# Minibinder variants against Stage 0 sporulation protein A homolog

Target, the bacterial Stage 0 sporulation protein A homolog: MLEIAVCDDDIADLECAVNMLHKIFTSQKIAYHIEKFMSANQMLENISRIDIGILDISMEELNGIKLGRKLKEKFPDVKLVYITSYEEYCMQVINEVHAFSFLCKPLEYDKLELQILELLNQLPDAIVEKNFYKVTDSNGKGYLSIKLKLRDILYFEYIKRSRKVLIALSDITYEYDCIFEKLVEELQPYDFVVNCRGNLVNLRHIEKIKGFIIYMDNGKELQIAQRRSNDFREEVNKFLQRNS

Starting binder: GKSPKSFEELFLDAFSAIVIYERQAKALAKGKKPEELSKESLKDANKLIKDVEKFMPKEQVKVFFKALKSIYKKVLGGKAKMSFDEFLAFILSQ

The two are predicted to dock like this:
């Protein structure tokens, strides 16, 4: 599910942007959620997930430029579009300097759509969802099916005792029946890489690597098999280059 | 020479300067005297405007100051006792 946040201290402008975004994402048939904020400080205090941010520049407490910088510190992969009322400056500069992700008020549907579509081309893997069937969560609750975003999954692990595959998210795990090798093949295009036998890690969730230990962003520590170390590090380097 | 900031960073600074500048101009429109304006905000605007003037290409600097002048005229509606040039010089002296 794509996480979108809009921040504008003018309620009419906020609702205008949100209504256009609903039309755009519905037409793209993308699972999405839009969160609305009336102030920069409200957003910084309450936002926990964001893929795309739509930020008004002219907010009183903290302007949208400063907000955007703070968001990139917390969410390095976030994509931002800045909305401005300074039409004269905006139109003269944006056309000359490669049309940054800036839009002028009043918002025009076609211009917003073009910016969003361009950003979506930069995020294809972040919005990919997969259905998992006959799963049990870490609390023992069973589900006939669940749909998870690949970007929310930290790693998969084959559990020999249960002969099931564990799906690890930040705060919850699931278990289900699948052929682990087929899962590896299916997820290889989405930056999931085998770090050791029976373990498949999402490179997006690696905080750091020290020696043969992978430190995940939820505090979990995983290992790299010595025989795989060169191949694994090569994949990490390719991933970092694509996302630099 | 070289700017210590990227062009994207300078462009963001230009917008930040415009926001601060407009707020100070609006305070004048509401009847505040120049000495009653926020000294901290004036110093921030001074720094950002000087960075834009020093590091941006000359044609873009012209566009930036034209925008400041347009905003000043819109905010004050031609009723200001202080001219655009006087207000800009006041900010740059802070």
């Amino acid at each position: 599910m794509l996480e979108i946040a809009v921040c504008d201290d003018d309620i009419a402008d906020l609702e205008c942007a949100v209504n256009m975004l609903h039309k755009i994402f519905t037409s793209q048939k993308i699972a999405y959620h839009i969160e609305k904020f009336m102030s920069a400080n409200q957003m910084l205090e309450n936002i926990s997930r964001i893929d795309i941010g739509i930020l008004d520049i002219s907010m009183e407490e903290l302007n949208g430029i400063k907000l955007g910088r703070k968001l990139k510190e917390k969410f390095p992969d976030v994509k931002l579009v800045y909305i401005t009322s300074y039409e004269e400056y905006c139109m003269q500069v944006i056309n000359e300097v490669h049309a940054f992700s800036f839009l002028c008020k009043p918002l025009e549907y076609d211009k917003l759509e073009l910016q969003i579509l361009e950003l979506l081309n930069q995020l294809p893997d972040a919005i990919v969802e997969k259905n998992f069937y006959k799963v049990t969560d870490s609390n023992g609750k069973g589900y006939l099916s669940i749909k998870l975003k690949l970007r929310d999954i930290l790693y998969f692990e084959y559990i020999k005792r249960s002969r099931k595959v564990l799906i690890a998210l930040s705060d919850i795990t699931y278990e289900y029946d699948c052929i682990f090798e087929k899962l590896v093949e299916e997820l290889q295009p989405y930056d999931f890489v085998v770090n050791c036998r029976g373990n498949l890690v999402n490179l997006r969730h690696i905080e750091k690597i020290k020696g043969f230990i992978i430190y995940m962003d939820n505090g979990k520590e995983l290992q790299i098999a010595q025989r795989r170390s060169n191949d694994f590090r090569e994949e990490v380097n390719k991933f970092l280059q694509r996302n630099s | 020479g070289k700017s210590p900031k990227s062009f994207e960073e300078l462009f963001l600074d230009a917008f930040s300067a415009i926001v601060i500048y407009e707020r100070q101009a609006k305070a004048l429109a509401k009847g505040k005297k120049p000495e009653e304006l926020s000294k901290e905000s004036l110093k921030d605007a001074n720094k950002l405007i000087k960075d834009v003037e020093k590091f941006m290409p000359k044609e873009q600097v012209k566009v930036f100051f034209k925008a400041l002048k347009s905003i000043y005229k819109k905010v004050l509606g031609g009723k200001a006792k202080m001219s655009f040039d006087e207000f800009l010089a006041f900010i740059l002296s802070q």

All structures and binding outcomes here were predicted from modeled complexes, not measured.

## F11D

The starting binder was the first incumbent. F11D replaced a helix 1 phenylalanine that lay against target Y89, V93, F100 and F102. When the edit was modeled, the complex was destabilized. The variant could not be placed reliably, probably because a charged carboxylate is costly to bury among hydrophobic side chains.

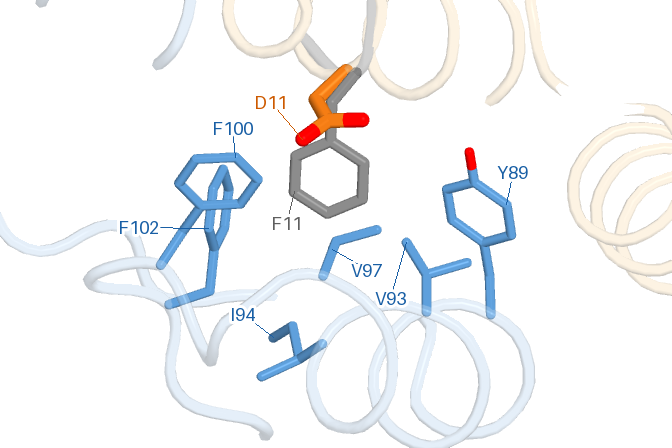
F11D laid onto the incumbent's pose, with the old side chain gray, the new one orange, and target Y89, V93, I94, V97, F100 and F102 blue. Each close-up shows one of several predicted models, with close polar atoms joined by dashes; some don't hold up in repeat predictions, and the text doesn't count them.

## D13Q

D13Q changed a helix 1 aspartate that formed a salt bridge with target R69. Modeling suggested that the binder lost affinity. No dependable binding position emerged. Glutamine can hydrogen-bond, but its lack of charge likely made it a poorer partner for arginine.

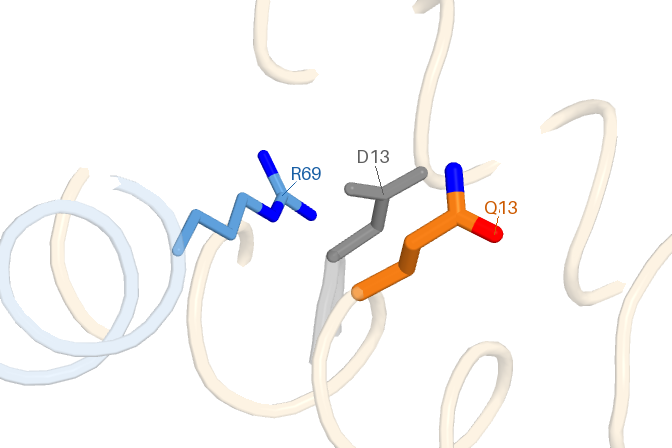
D13Q beside target R69.

## E9W

E9W put tryptophan in place of a helix 1 glutamate whose backbone hydrogen-bonded to target R69. With this edit present, the binder's hold was predicted to loosen. The new contacts were uncertain. A backbone bond does not require glutamate, so the added bulk or the loss of negative charge near R69 may have been responsible.

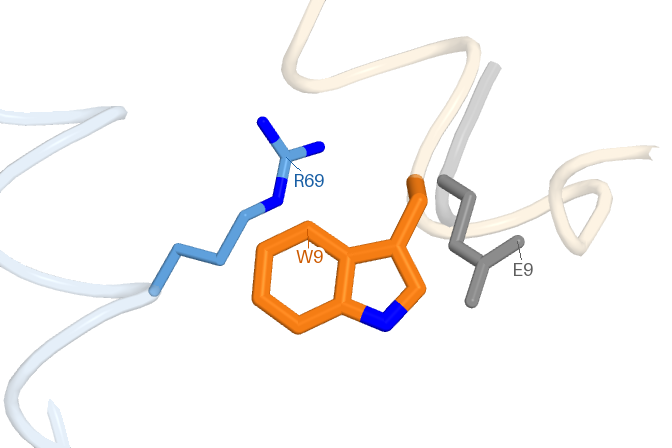
E9W beside target R69.

## V63T

V63T altered a helix 3 valine resting on target Y89 and Q92. In the model, the stability of the complex was essentially unaffected, and the incumbent stayed. T63 touched the same residues, presumably because threonine closely matches valine's branched shape.

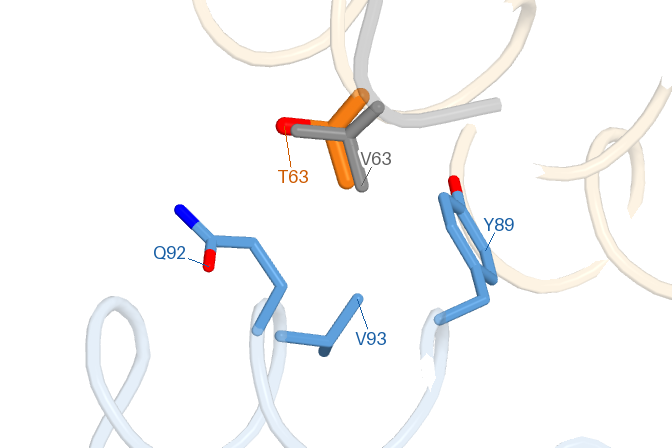
V63T with target Y89, Q92 and V93.

## D13Y

D13Y exchanged the aspartate paired with target R69 for tyrosine. Modeling indicated a large loss of affinity. The variant had no well-defined position on the target. Losing the salt bridge was the likely cause, and the bulky ring may also have fitted poorly.

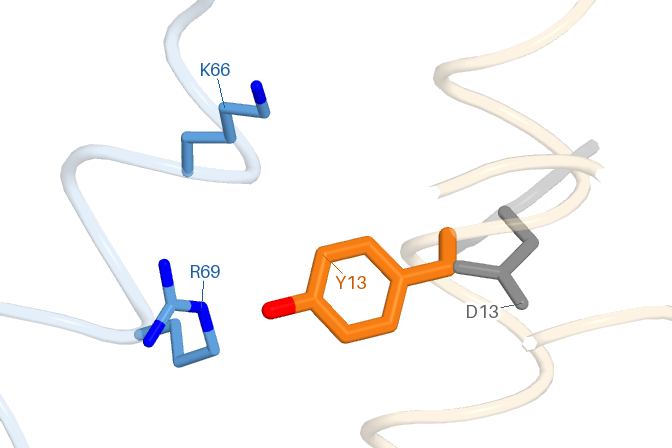
D13Y with target K66 and R69.

## I18Y

I18Y enlarged a helix 1 isoleucine that contacted target Y86 and Y89. With tyrosine there, the binder's predicted grip weakened. Its contacts could not be assigned with confidence, but the space beside the target's rings may have been too tight for another ring.

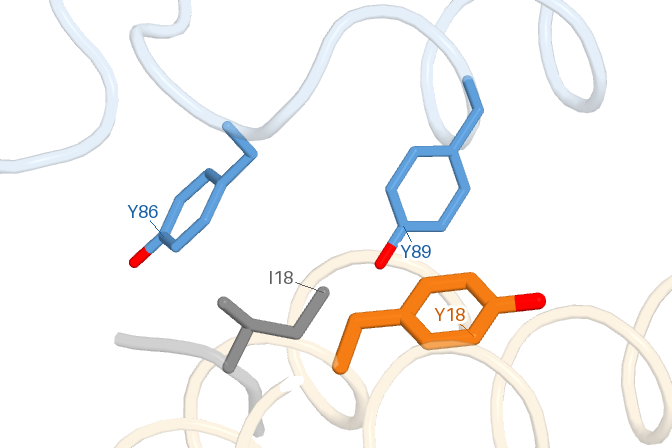
I18Y with target Y86 and Y89.

## K33S

K33S shortened a binder loop lysine that had no lasting contact with the target. When it was modeled, the complex was strongly destabilized. No reliable arrangement was found, and the contacts did not explain the loss.

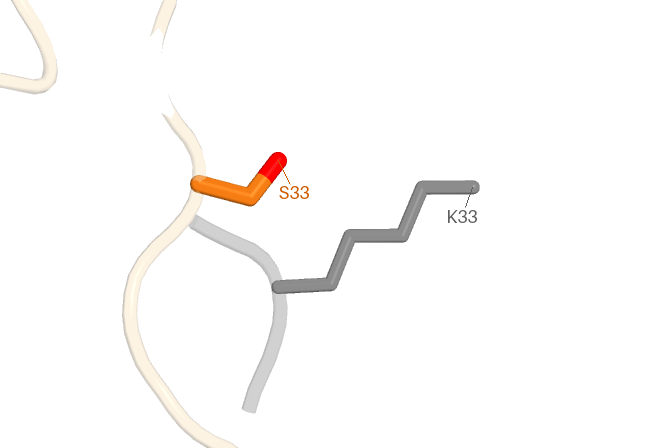
K33S laid onto the incumbent's pose, with no target residue near enough to draw.

## I71N

I71N placed a polar amide where a helix 3 isoleucine leaned on target Y86. Modeling suggested that affinity fell sharply. The variant's placement was unresolved. Asparagine probably could not supply the nonpolar surface that had covered the tyrosine ring.

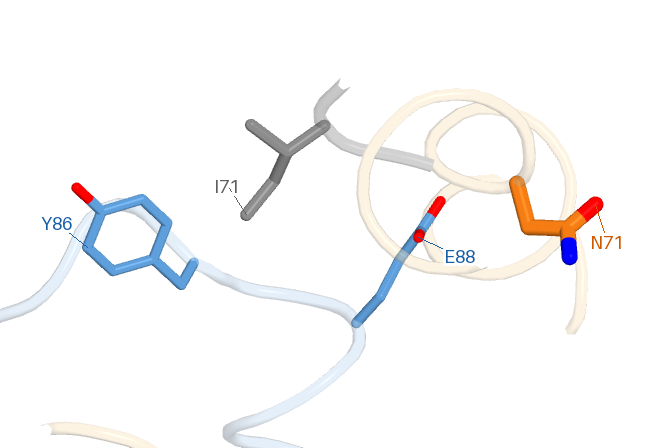
I71N laid onto the incumbent's pose, with target Y86 and E88.

## F11I

F11I substituted a smaller hydrophobic side chain for the ring touching target Y89, V93, F100 and F102. With isoleucine present, the computed hold loosened. The model gave no trustworthy contacts. In this background, the binder may have depended on the ring's reach across the patch, including its contact with Y89.

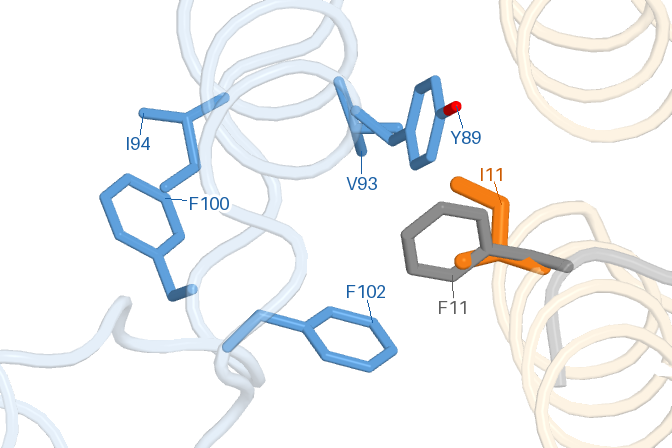
F11I with target Y89, V93, I94, F100 and F102.

## I18F

I18F introduced phenylalanine where isoleucine met target Y86 and Y89. The modeled complex became less stable, and its geometry was uncertain. Since phenylalanine and tyrosine both fared worse here, ring size or shape was a likelier problem than tyrosine's hydroxyl.

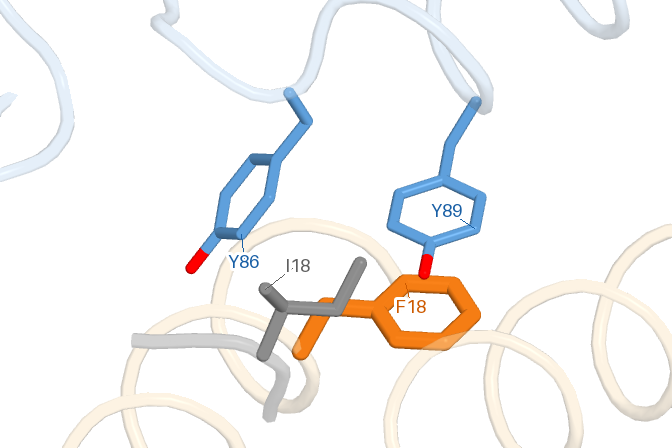
I18F with target Y86 and Y89.

## D13A

D13A trimmed the binder's salt-bridge partner for target R69 to a methyl group. According to the modeling, the binder lost affinity heavily. It could not be positioned with confidence. Small, polar and aromatic replacements had all fared worse, pointing to the negative charge as the feature that mattered.

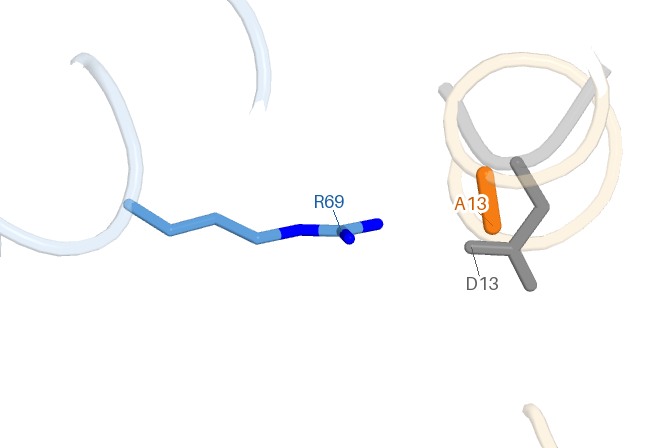
D13A laid onto the incumbent's pose, with target R69.

## A14S

A14S added a hydroxyl to a helix 1 alanine that sat against target Y89. With serine present, the binder's hold was predicted to tighten, and this variant became the incumbent. S14 stayed against Y89 and also hydrogen-bonded to it. Serine was apparently small enough to fit while giving the tyrosine a polar partner.

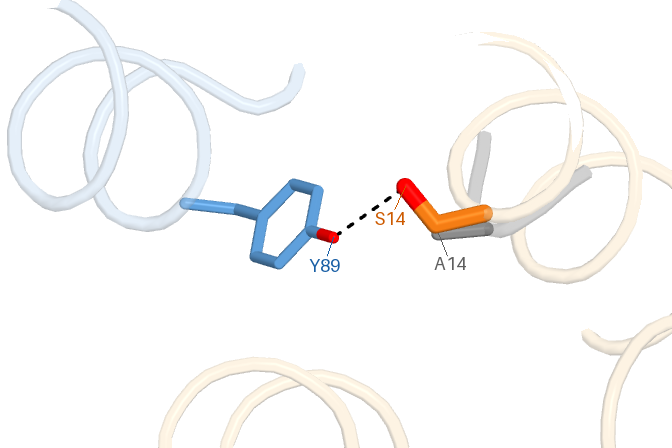
A14S beside target Y89.

## K66Y

K66Y, made on the incumbent carrying A14S, replaced a lysine in binder helix 3 that only grazed target E88. When it was modeled, the complex was destabilized, so the edit was dropped. Y66 made similarly marginal contact with E88. The edit may have removed a longer-range attraction to the glutamate without adding useful packing.

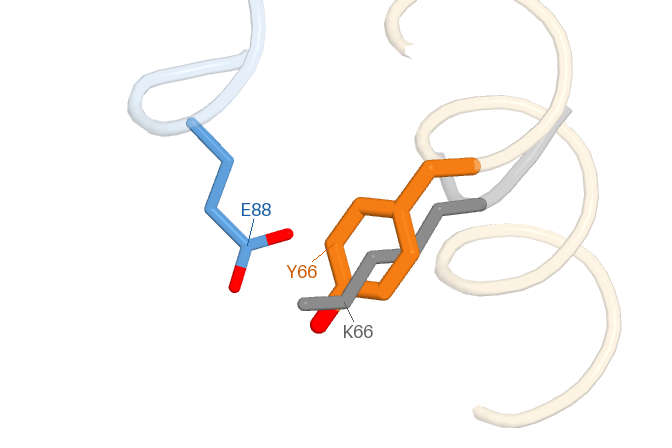
Binder edit K66Y beside target E88.

## F11I on the A14S background

F11I was made again, now in an incumbent whose F11 touched target V93 and F102. Modeling suggested that the binder gained affinity, and the variant with both A14S and F11I became the incumbent.

I11 contacted target V93, F100 and F102, while binder F15 lost its contact with target Y86. The same edit had been unfavorable before A14S, so its effect depended on that neighbor. Possibly, with S14 bonded to Y89 and F11 no longer touching that residue, the ring was dispensable and a branched side chain suited the remaining patch better.

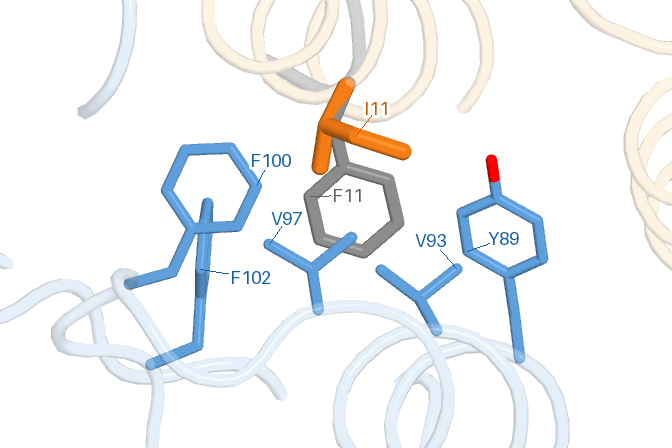
F11I with target Y89, V93, V97, F100 and F102.

## S16D

S16D put a negative charge at a helix 1 position where serine hydrogen-bonded to target N63 and lay against I65. With aspartate present, the predicted hold tightened greatly, and S16D joined A14S and F11I in the incumbent.

D16 preserved the serine's contacts, rested against target K66, and formed salt bridges with target K66 and R69. The short acidic side chain probably complemented this basic patch without giving up the existing hydrogen bond.

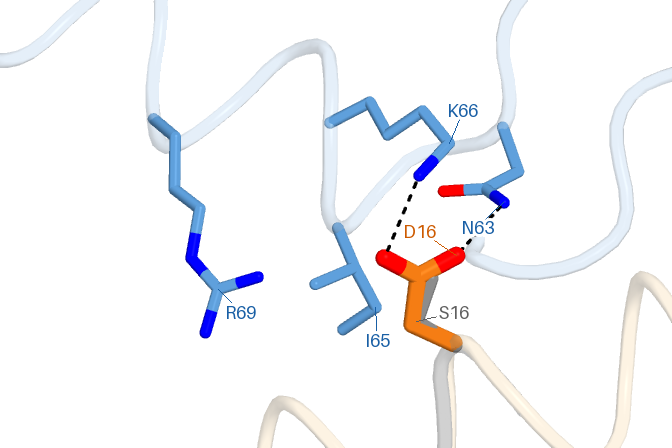
S16D with target N63, I65, K66 and R69.

## V19Y

V19Y enlarged a helix 1 valine nestled against target I57, N63 and Y86. When it was modeled, the complex was severely destabilized, and the incumbent was kept.

Y19 touched target S58, M59 and N63 and hydrogen-bonded to the M59 backbone, but no longer met I57 or Y86. Binder R23 also lost its own bond to the M59 backbone. Tyrosine seemed too large for the valine's niche, trading hydrophobic packing for a bond to a loop that the binder already engaged.

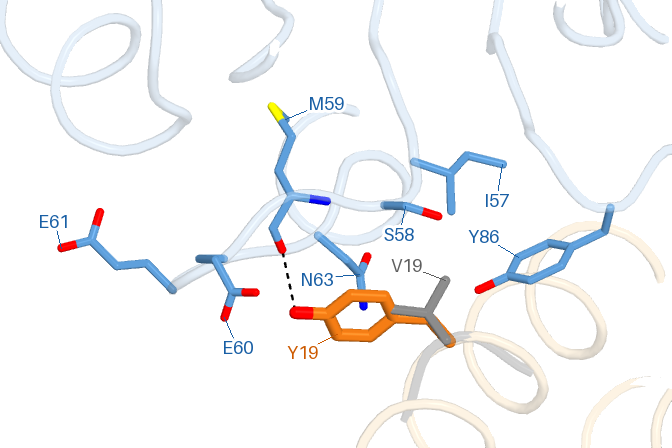
V19Y with target I57, S58, M59, E60, E61, N63 and Y86.

## A14S, F11I and S16D together

The best design overall carried A14S, F11I and S16D. It was predicted to bind far better than the starting binder, with a confidently modeled interface.

Final binder: GKSPKSFEELILDSFDAIVIYERQAKALAKGKKPEELSKESLKDANKLIKDVEKFMPKEQVKVFFKALKSIYKKVLGGKAKMSFDEFLAFILSQ

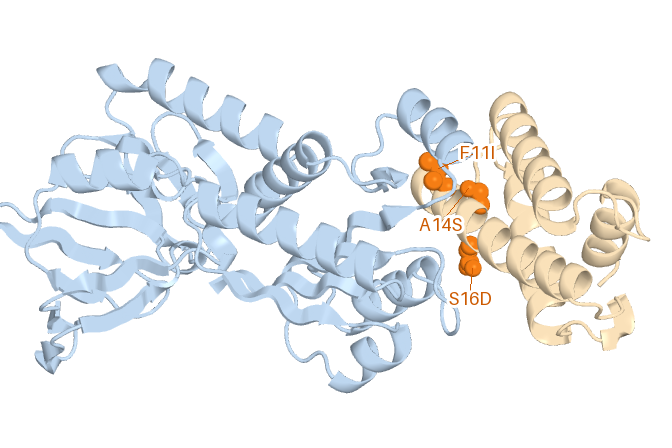
The whole final complex, with the target pale blue, the binder pale orange, and side chains that differ from the start as orange spheres.

The predictions favored a binder whose helix 1 laid hydrophobic side chains across the target. Binder F7, I11, L12 and F15 covered a surface including target I65, Y89, V93, V97 and F102, although positions 7, 12 and 15 were never varied. Compact, branched I18 and V19 met target Y86 and its neighbors. From helix 3, I71 contacted target Y86, while V63, F64 and A67 gathered around Y89, with threonine tolerated at 63.

Around this core, the models preferred short, well-matched polar side chains: serine at binder position 14 to hydrogen-bond with target Y89, aspartate at 13 for target R69, and aspartate at 16 for target N63, K66 and R69. Position 11 did best when hydrophobic, with isoleucine preferred over phenylalanine only once S14 was present.

The predictions disfavored aspartate at binder position 11, neutral replacements at 13, aromatic rings at 18 or 19, and asparagine at 71. They also favored keeping binder E9, K33 and K66 over the replacements tried, even though those side chains made little direct contact with the target.